Target, a DUF4404 domain-containing protein from unclassified Gammaproteobacteria: MSDIKLQNELEKLRREVNNPASDNEAIREKLNLLINDIEKKLDQPADEDHHRYLVRGIKDAIRQFESEHLRATAILNDIMVILSNMGI

Starting binder, a nanobody (VHH): QVQLQESGGGLVQPGGSLRLSCAASGTIVSKVRMGWYRQAPGKERELVASISPKGRPIYAESVEGRFTISRDNVKNTLYLQMNSLKPEDTAMYYCRDQYNMSWGQGTQVTVSS

The site on the target is almost entirely helical. One stretch contributes D3, I4, Q7, N8, L10, E11, R14, R15 and N18, and a second contributes E39, L42 and D43, followed by P45 in a loop. Residues are numbered sequentially along each chain, not by an antibody scheme. All structures and binding effects described here are computed, and none has been measured. Each mutant is made from, and compared with, the best design so far, called the template.

## Mutant 1: K54A/Y99E

With K54A/Y99E applied, binding to the target is presumably maintained. In CDR2, the binder's K54 lies against the target's D43, which alanine scarcely reaches. In CDR3, Y99 rests on the target's R14 and E39. Glutamate keeps the contact with R14 but brings a negative charge close to E39, so attraction and repulsion may roughly cancel. The starting design remains the template.

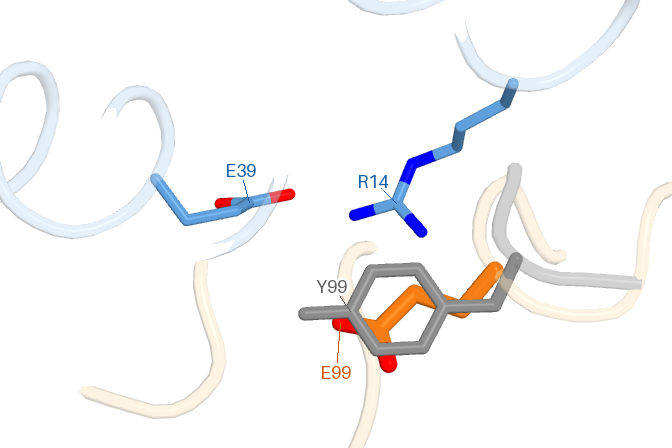
Y99E beside the target's R14 and E39, with the old side chain in gray, the new one in orange and the target's residues in blue. Only one of the repeated predictions is pictured each time, with dashes for its possible hydrogen bonds; the text goes by what most predictions agree on, which may be fewer bonds.

## Mutant 2: S52G

Under S52G, the interface is predicted to become neither stronger nor weaker. The binder's S52, in CDR2, hydrogen-bonds to the target's D43, and glycine has no hydroxyl with which to do so. The binder's R33 gains a salt bridge to D43 and settles against the target's E39 and L42, while Y99 loses its contact with the target's R14. The added arginine contacts may offset the losses. The mutation is not kept.

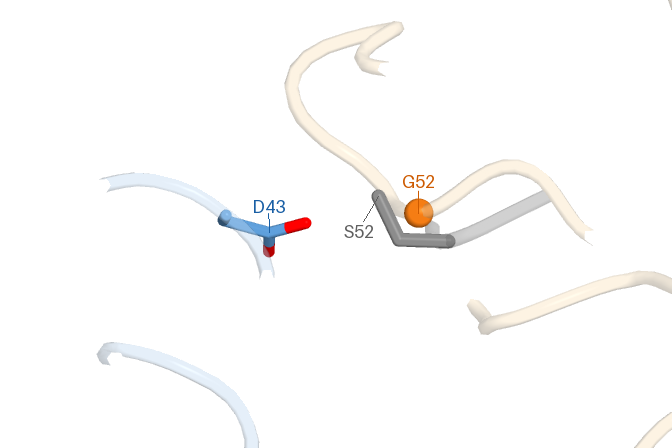
S52G with the target's D43.

## Mutant 3: K54A/M101S

Relative to the template, K54A/M101S weakens the predicted association. The binder's M101, in CDR3, lies along the target's R15 and N18, whereas the short serine makes no lasting contact. A54 again all but loses the target's D43, and a new contact between the framework's Y37 and the target's E11 does not make up the difference. Since K54A was tolerated in mutant 1, lost reach at 101 is the likelier cause, although it is not tested alone. The template is unchanged.

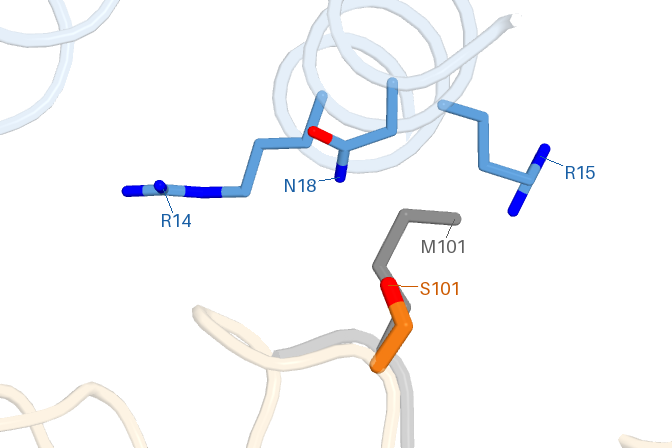
M101S with the target's R14, R15 and N18.

## Mutant 4: Y59F

With Y59F, the binder is expected to hold the target about as firmly as before. This CDR2 position only grazes the target's I4, whether it carries tyrosine or phenylalanine. The hydroxyl therefore appears to contribute little, and the template stays as it is.

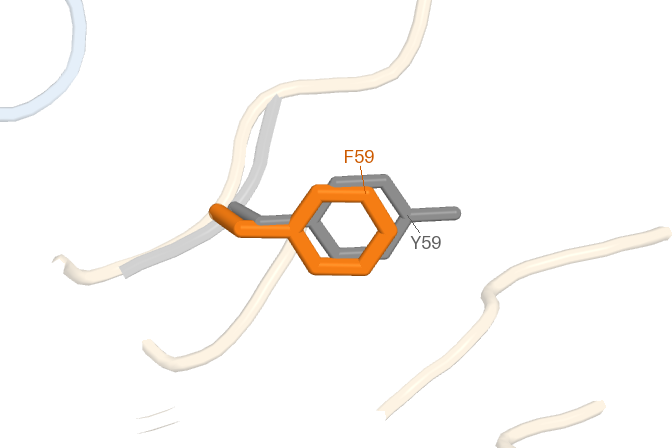
Y59F, with no target residue close enough to be drawn.

## Mutant 5: R33V

With R33V applied, predicted binding is sharply reduced. The binder's R33, in CDR1, lies against the target's Q7, hydrogen-bonds to it and forms a salt bridge with E39, linking both stretches of the site. Valine has neither the length nor the charge for this, which probably explains why the mutant cannot be placed reliably on the target. It is discarded.

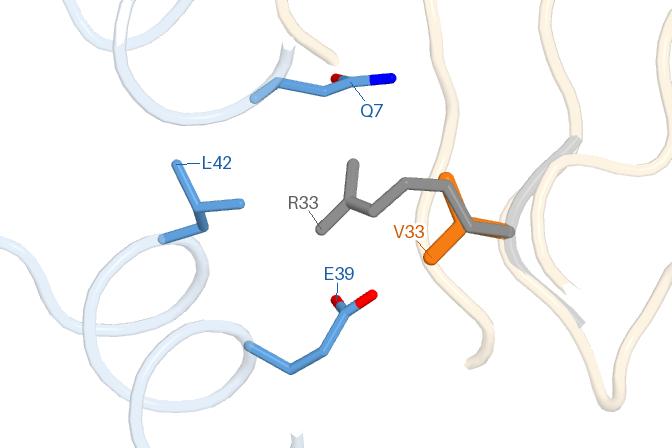
R33V laid onto the template's pose, with the target's Q7, E39 and L42.

## Mutant 6: S52I

Under S52I, the modelled interface becomes far weaker, and no dependable binding mode emerges. Isoleucine removes the hydrogen bond to the target's D43, but so did glycine, at no evident cost. The difficulty is thus more plausibly the bulk of a branched, nonpolar side chain in a small space beside an acidic residue. The template keeps S52.

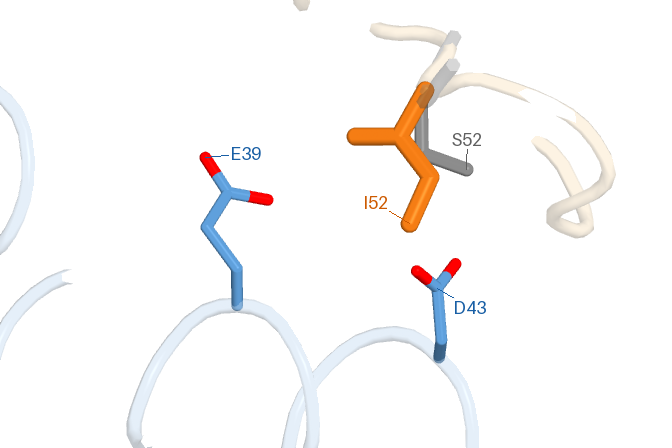
S52I laid onto the template's pose, with the target's E39 and D43.

## Mutant 7: P53K/K54A

Relative to the template, P53K/K54A leaves the predicted association essentially unaltered. Neither proline nor lysine at the binder's position 53 engages the target steadily, and A54 gives up most of the contact with the target's D43. In effect the lysine moves one place along CDR2, preserving the loop's net charge. The pair is not adopted.

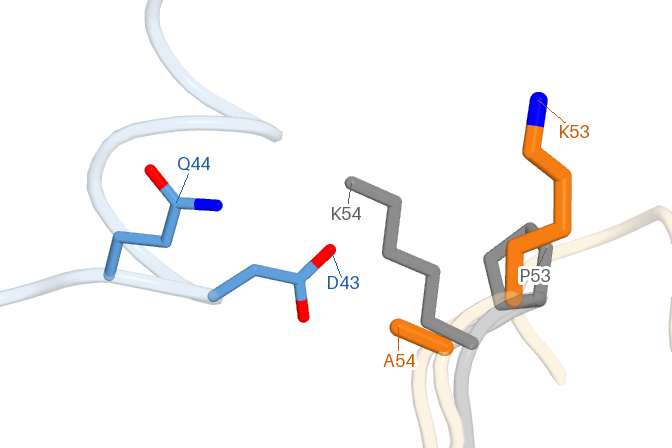
P53K/K54A with the target's D43 and Q44.

## Mutant 8: K31S/Y99E

With K31S/Y99E, the binder holds the target about as firmly in the model. Position 31, in CDR1, has no persistent target contact before or after. The binder's E99 now forms a salt bridge with the target's R14, but lacks the tyrosine's contact with E39. This exchange brings no clear net gain, and the starting design is still the template.

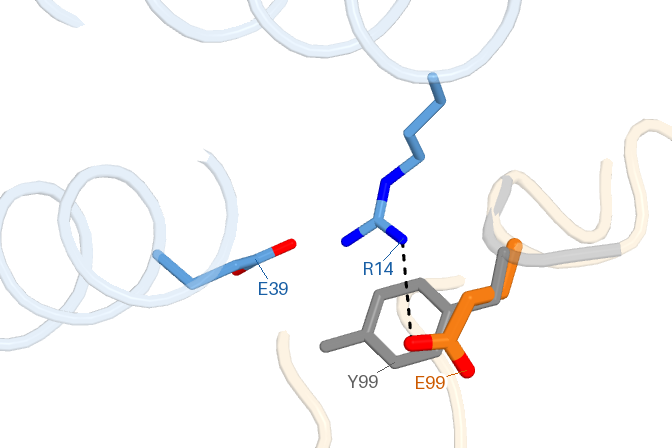
Y99E in mutant 8, with the target's R14 and E39.

## Mutant 9: P53K/Y99E

With P53K/Y99E applied, binding is presumably enhanced. The binder's E99 lies against the target's R14 and forms a salt bridge with it, although it also sits near the like charge of E39. K53, like the proline before it, makes no steady contact. Each mutation has already appeared in a neutral pair, and the salt bridge was present in mutant 8, so the contacts do not explain the gain. Both mutations enter the template.

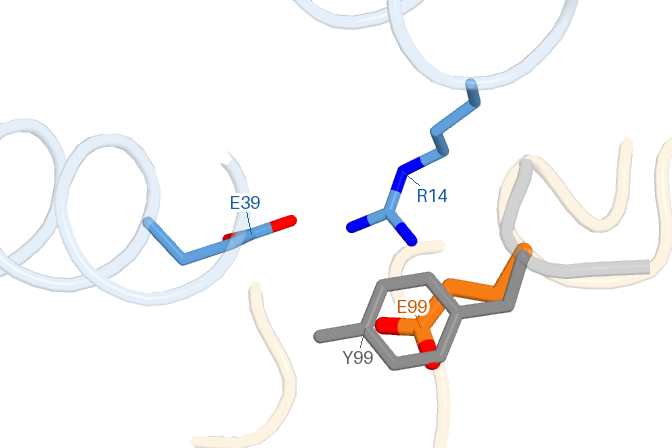
Y99E in mutant 9, with the target's R14 and E39.

## Mutant 10: K54A

Under K54A, the interface is expected to become neither stronger nor weaker. Tested alone, the mutation shows that the contact between the binder's lysine and the target's D43 can be largely removed without evident cost. The lysine forms no salt bridge there, which may be why so little is lost. The template remains mutant 9.

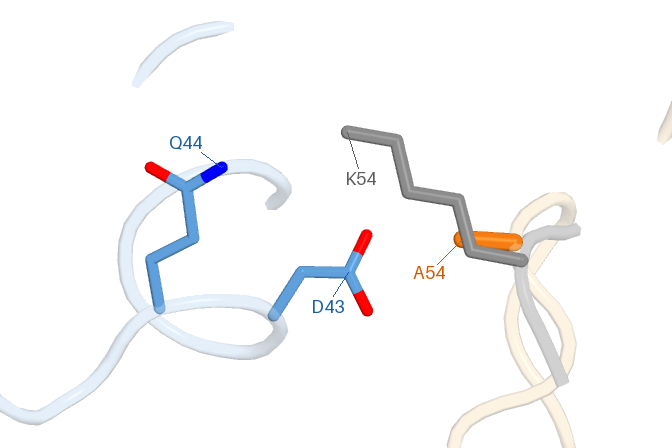
K54A with the target's D43 and Q44.

## Mutant 11: R33I

Relative to the template, R33I greatly weakens the predicted association, leaving no credible pose. The binder's arginine still hydrogen-bonds to the target's Q7 and pairs with E39 in this template. Isoleucine is larger than valine but equally unable to do either, suggesting that nonpolar bulk cannot replace a long, positively charged side chain. R33 is retained.

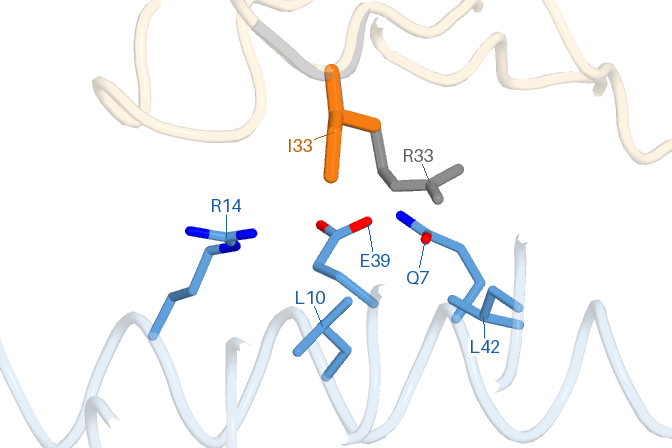
R33I laid onto the template's pose, with the target's Q7, L10, R14, E39 and L42.

## Mutant 12: R33D/R56I

With R33D/R56I, the binder is predicted to hold the target much less firmly and has no reliable placement. Aspartate at 33 would put a negative charge where arginine paired with the target's E39. In CDR2, R56 hydrogen-bonds to the backbone of the target's L42 and lies across D43 and P45, and an isoleucine side chain cannot donate that bond. Losing R33 has been enough to cause such a collapse before, so the share due to R56I is unknown. Neither is kept.

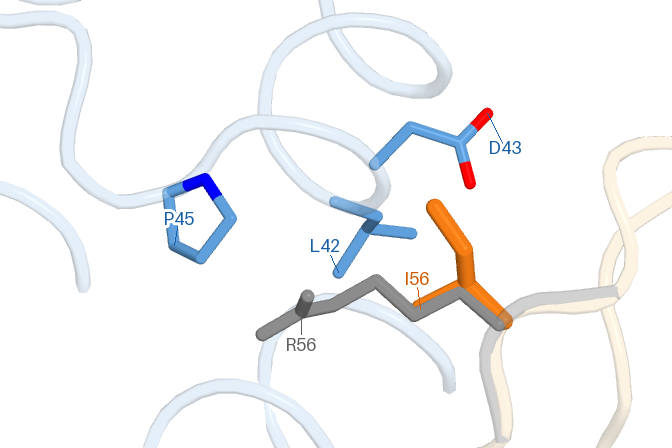
R56I laid onto the template's pose, with the target's L42, D43 and P45.

## Mutant 13: R56I/I58T

With R56I/I58T applied, computed binding is severely reduced, and the complex again cannot be modelled with confidence. The binder's I58, in CDR2, nestles against the target's D3, I4 and L42, a partly hydrophobic patch that the smaller, polar threonine should fill less well. R56I also removes the hydrogen bond to the L42 backbone. With R33 intact, the result points to this part of CDR2, without separating the two positions. The template is unchanged.

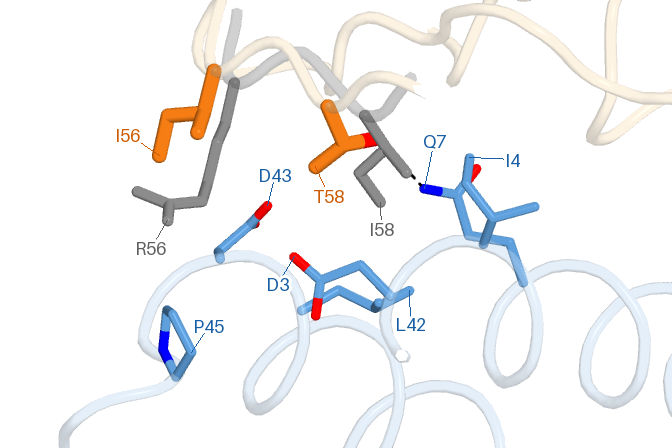
R56I/I58T with the target's D3, I4, Q7, L42, D43 and P45.

## Mutant 14: V29S/M101Q

Under V29S/M101Q, the predicted interface becomes weaker. The binder's methionine rests on the target's R15 and N18, whereas glutamine here only brushes N18. Position 29, in CDR1, has no steady target contact as either valine or serine, though it could influence the loop's shape. Either change might be responsible, and the pair is dropped.

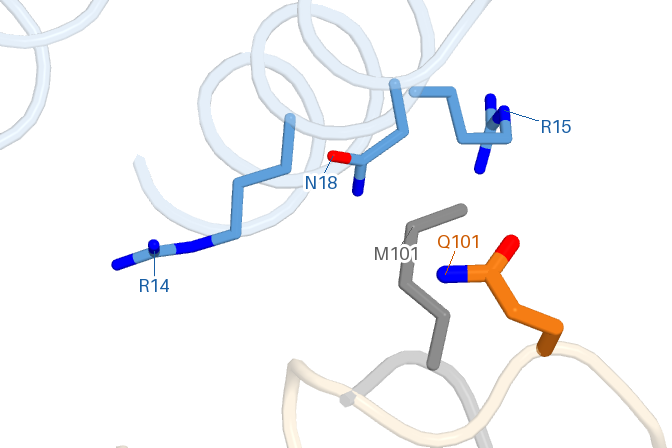
M101Q in mutant 14, with the target's R14, R15 and N18.

## Mutant 15: K31S/M101Q

Relative to the template, K31S/M101Q strengthens the predicted association. This time the binder's Q101 lies against the target's R15, and Q98 gains contact with the target's E11, while S31 makes no steady contact. Glutamine at 101 thus appears in both a weaker and a stronger mutant, so its effect seems to depend on the accompanying CDR1 mutation. The gain cannot be assigned to either change alone. Both are carried forward.

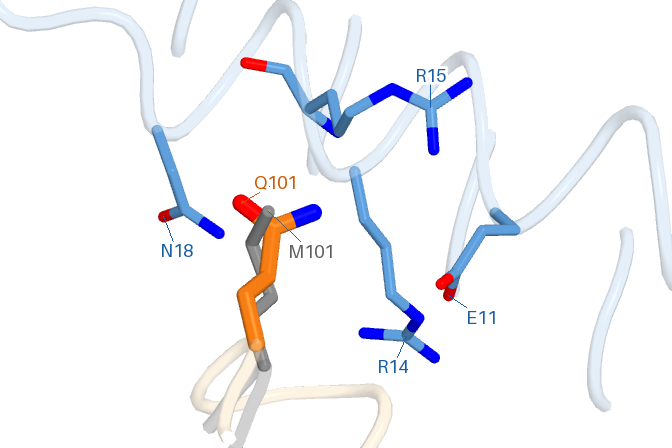
M101Q in mutant 15, with the target's E11, R14, R15 and N18.

## Mutant 16: K54A/Y59F/R96L

With K54A/Y59F/R96L, the binder is expected to hold the target more firmly. The binder's R96, in CDR3, forms a salt bridge with the target's E11 but also lies near the positive R15. Leucine hardly reaches E11 and removes both attraction and repulsion. A54 and F59 have only marginal contact with the target's D43 and I4, respectively.

The surrounding hydrogen bonds also shift. The binder's Y37 gains one to the target's Q7 as R33 loses its own, and Q98 now lies against and bonds to the target's R14. Because K54A and Y59F were each neutral alone on earlier templates, R96L is a plausible contributor, but it is never isolated. All three join the template.

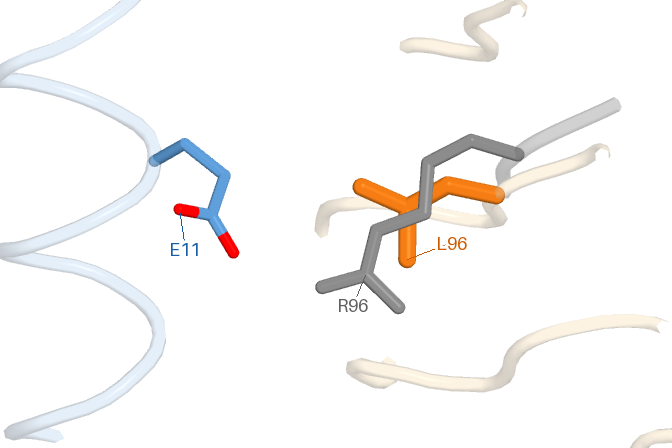
R96L with the target's E11.

## Mutant 17: E99K

With E99K applied, binding is presumably enhanced. The binder's position 99 loses its contact and salt bridge with the target's R14, but also its unfavorable proximity to E39. Its backbone hydrogen bond to the target's N18 persists. Relief of repulsion may contribute, although glutamate was tolerated earlier and the contacts do not fully explain the gain. The salt bridge, at least, appears dispensable in this background. The mutation is kept.

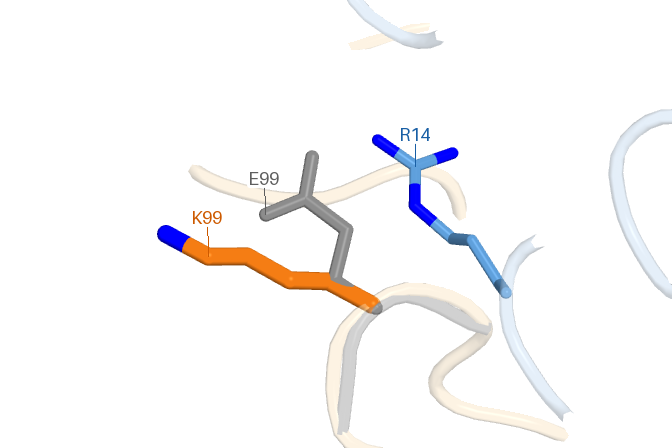
E99K with the target's R14.

## The final design

Mutant 17 is the best design overall and is predicted to bind far better than the start, with a confidently modelled interface. Relative to the starting sequence, it carries K31S/P53K/K54A/Y59F/R96L/Y99K/M101Q.

Final sequence: QVQLQESGGGLVQPGGSLRLSCAASGTIVSSVRMGWYRQAPGKERELVASISKAGRPIFAESVEGRFTISRDNVKNTLYLQMNSLKPEDTAMYYCLDQKNQSWGQGTQVTVSS

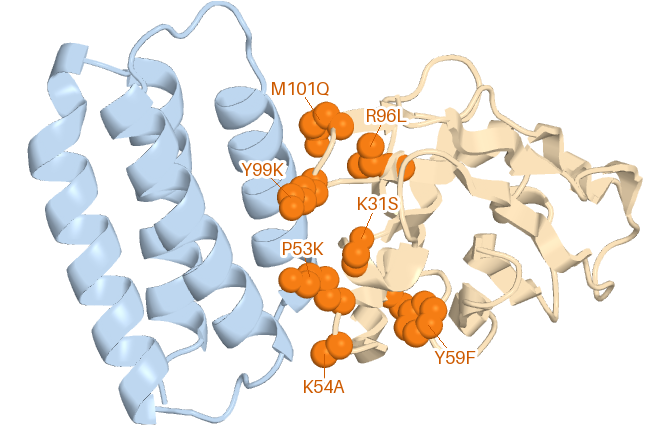
The final complex, with the target in pale blue, the binder in pale orange and the side chains that differ from the start as orange spheres.

## What the target asks of a binder

The predictions favor a long, positive side chain at the binder's position 33, where arginine pairs with the target's E39 despite lying near R14. In CDR2 they favor a small residue at 52 beside the target's D43, with R56 bonding to the L42 backbone and I58 covering D3, I4 and L42. The last two were only ever replaced in combinations. In the final model, the framework's L47 adds nonpolar contact with the target's I4 and Q7, while the binder's Y37, S50 and Q98 hydrogen-bond to Q7.

In CDR3, the favored design uses neutral, polar side chains against a surface of mixed charge. The binder's Q98 hydrogen-bonds to the target's R14, and Q101 bonds to E11 while lying along R14, R15 and N18. Leucine is accepted at 96, and lysine is preferred to glutamate at 99, whose backbone bonds to the target's N18. Positions 54 and 59 appear permissive.

The predictions argue against short or nonpolar replacements at 33, bulk at 52, losing R56 and I58 together and, less certainly, a short side chain at 101. They also caution against prizing a salt bridge that puts a binder charge beside a like charge on the target, since the design improves in both mutants that give one up.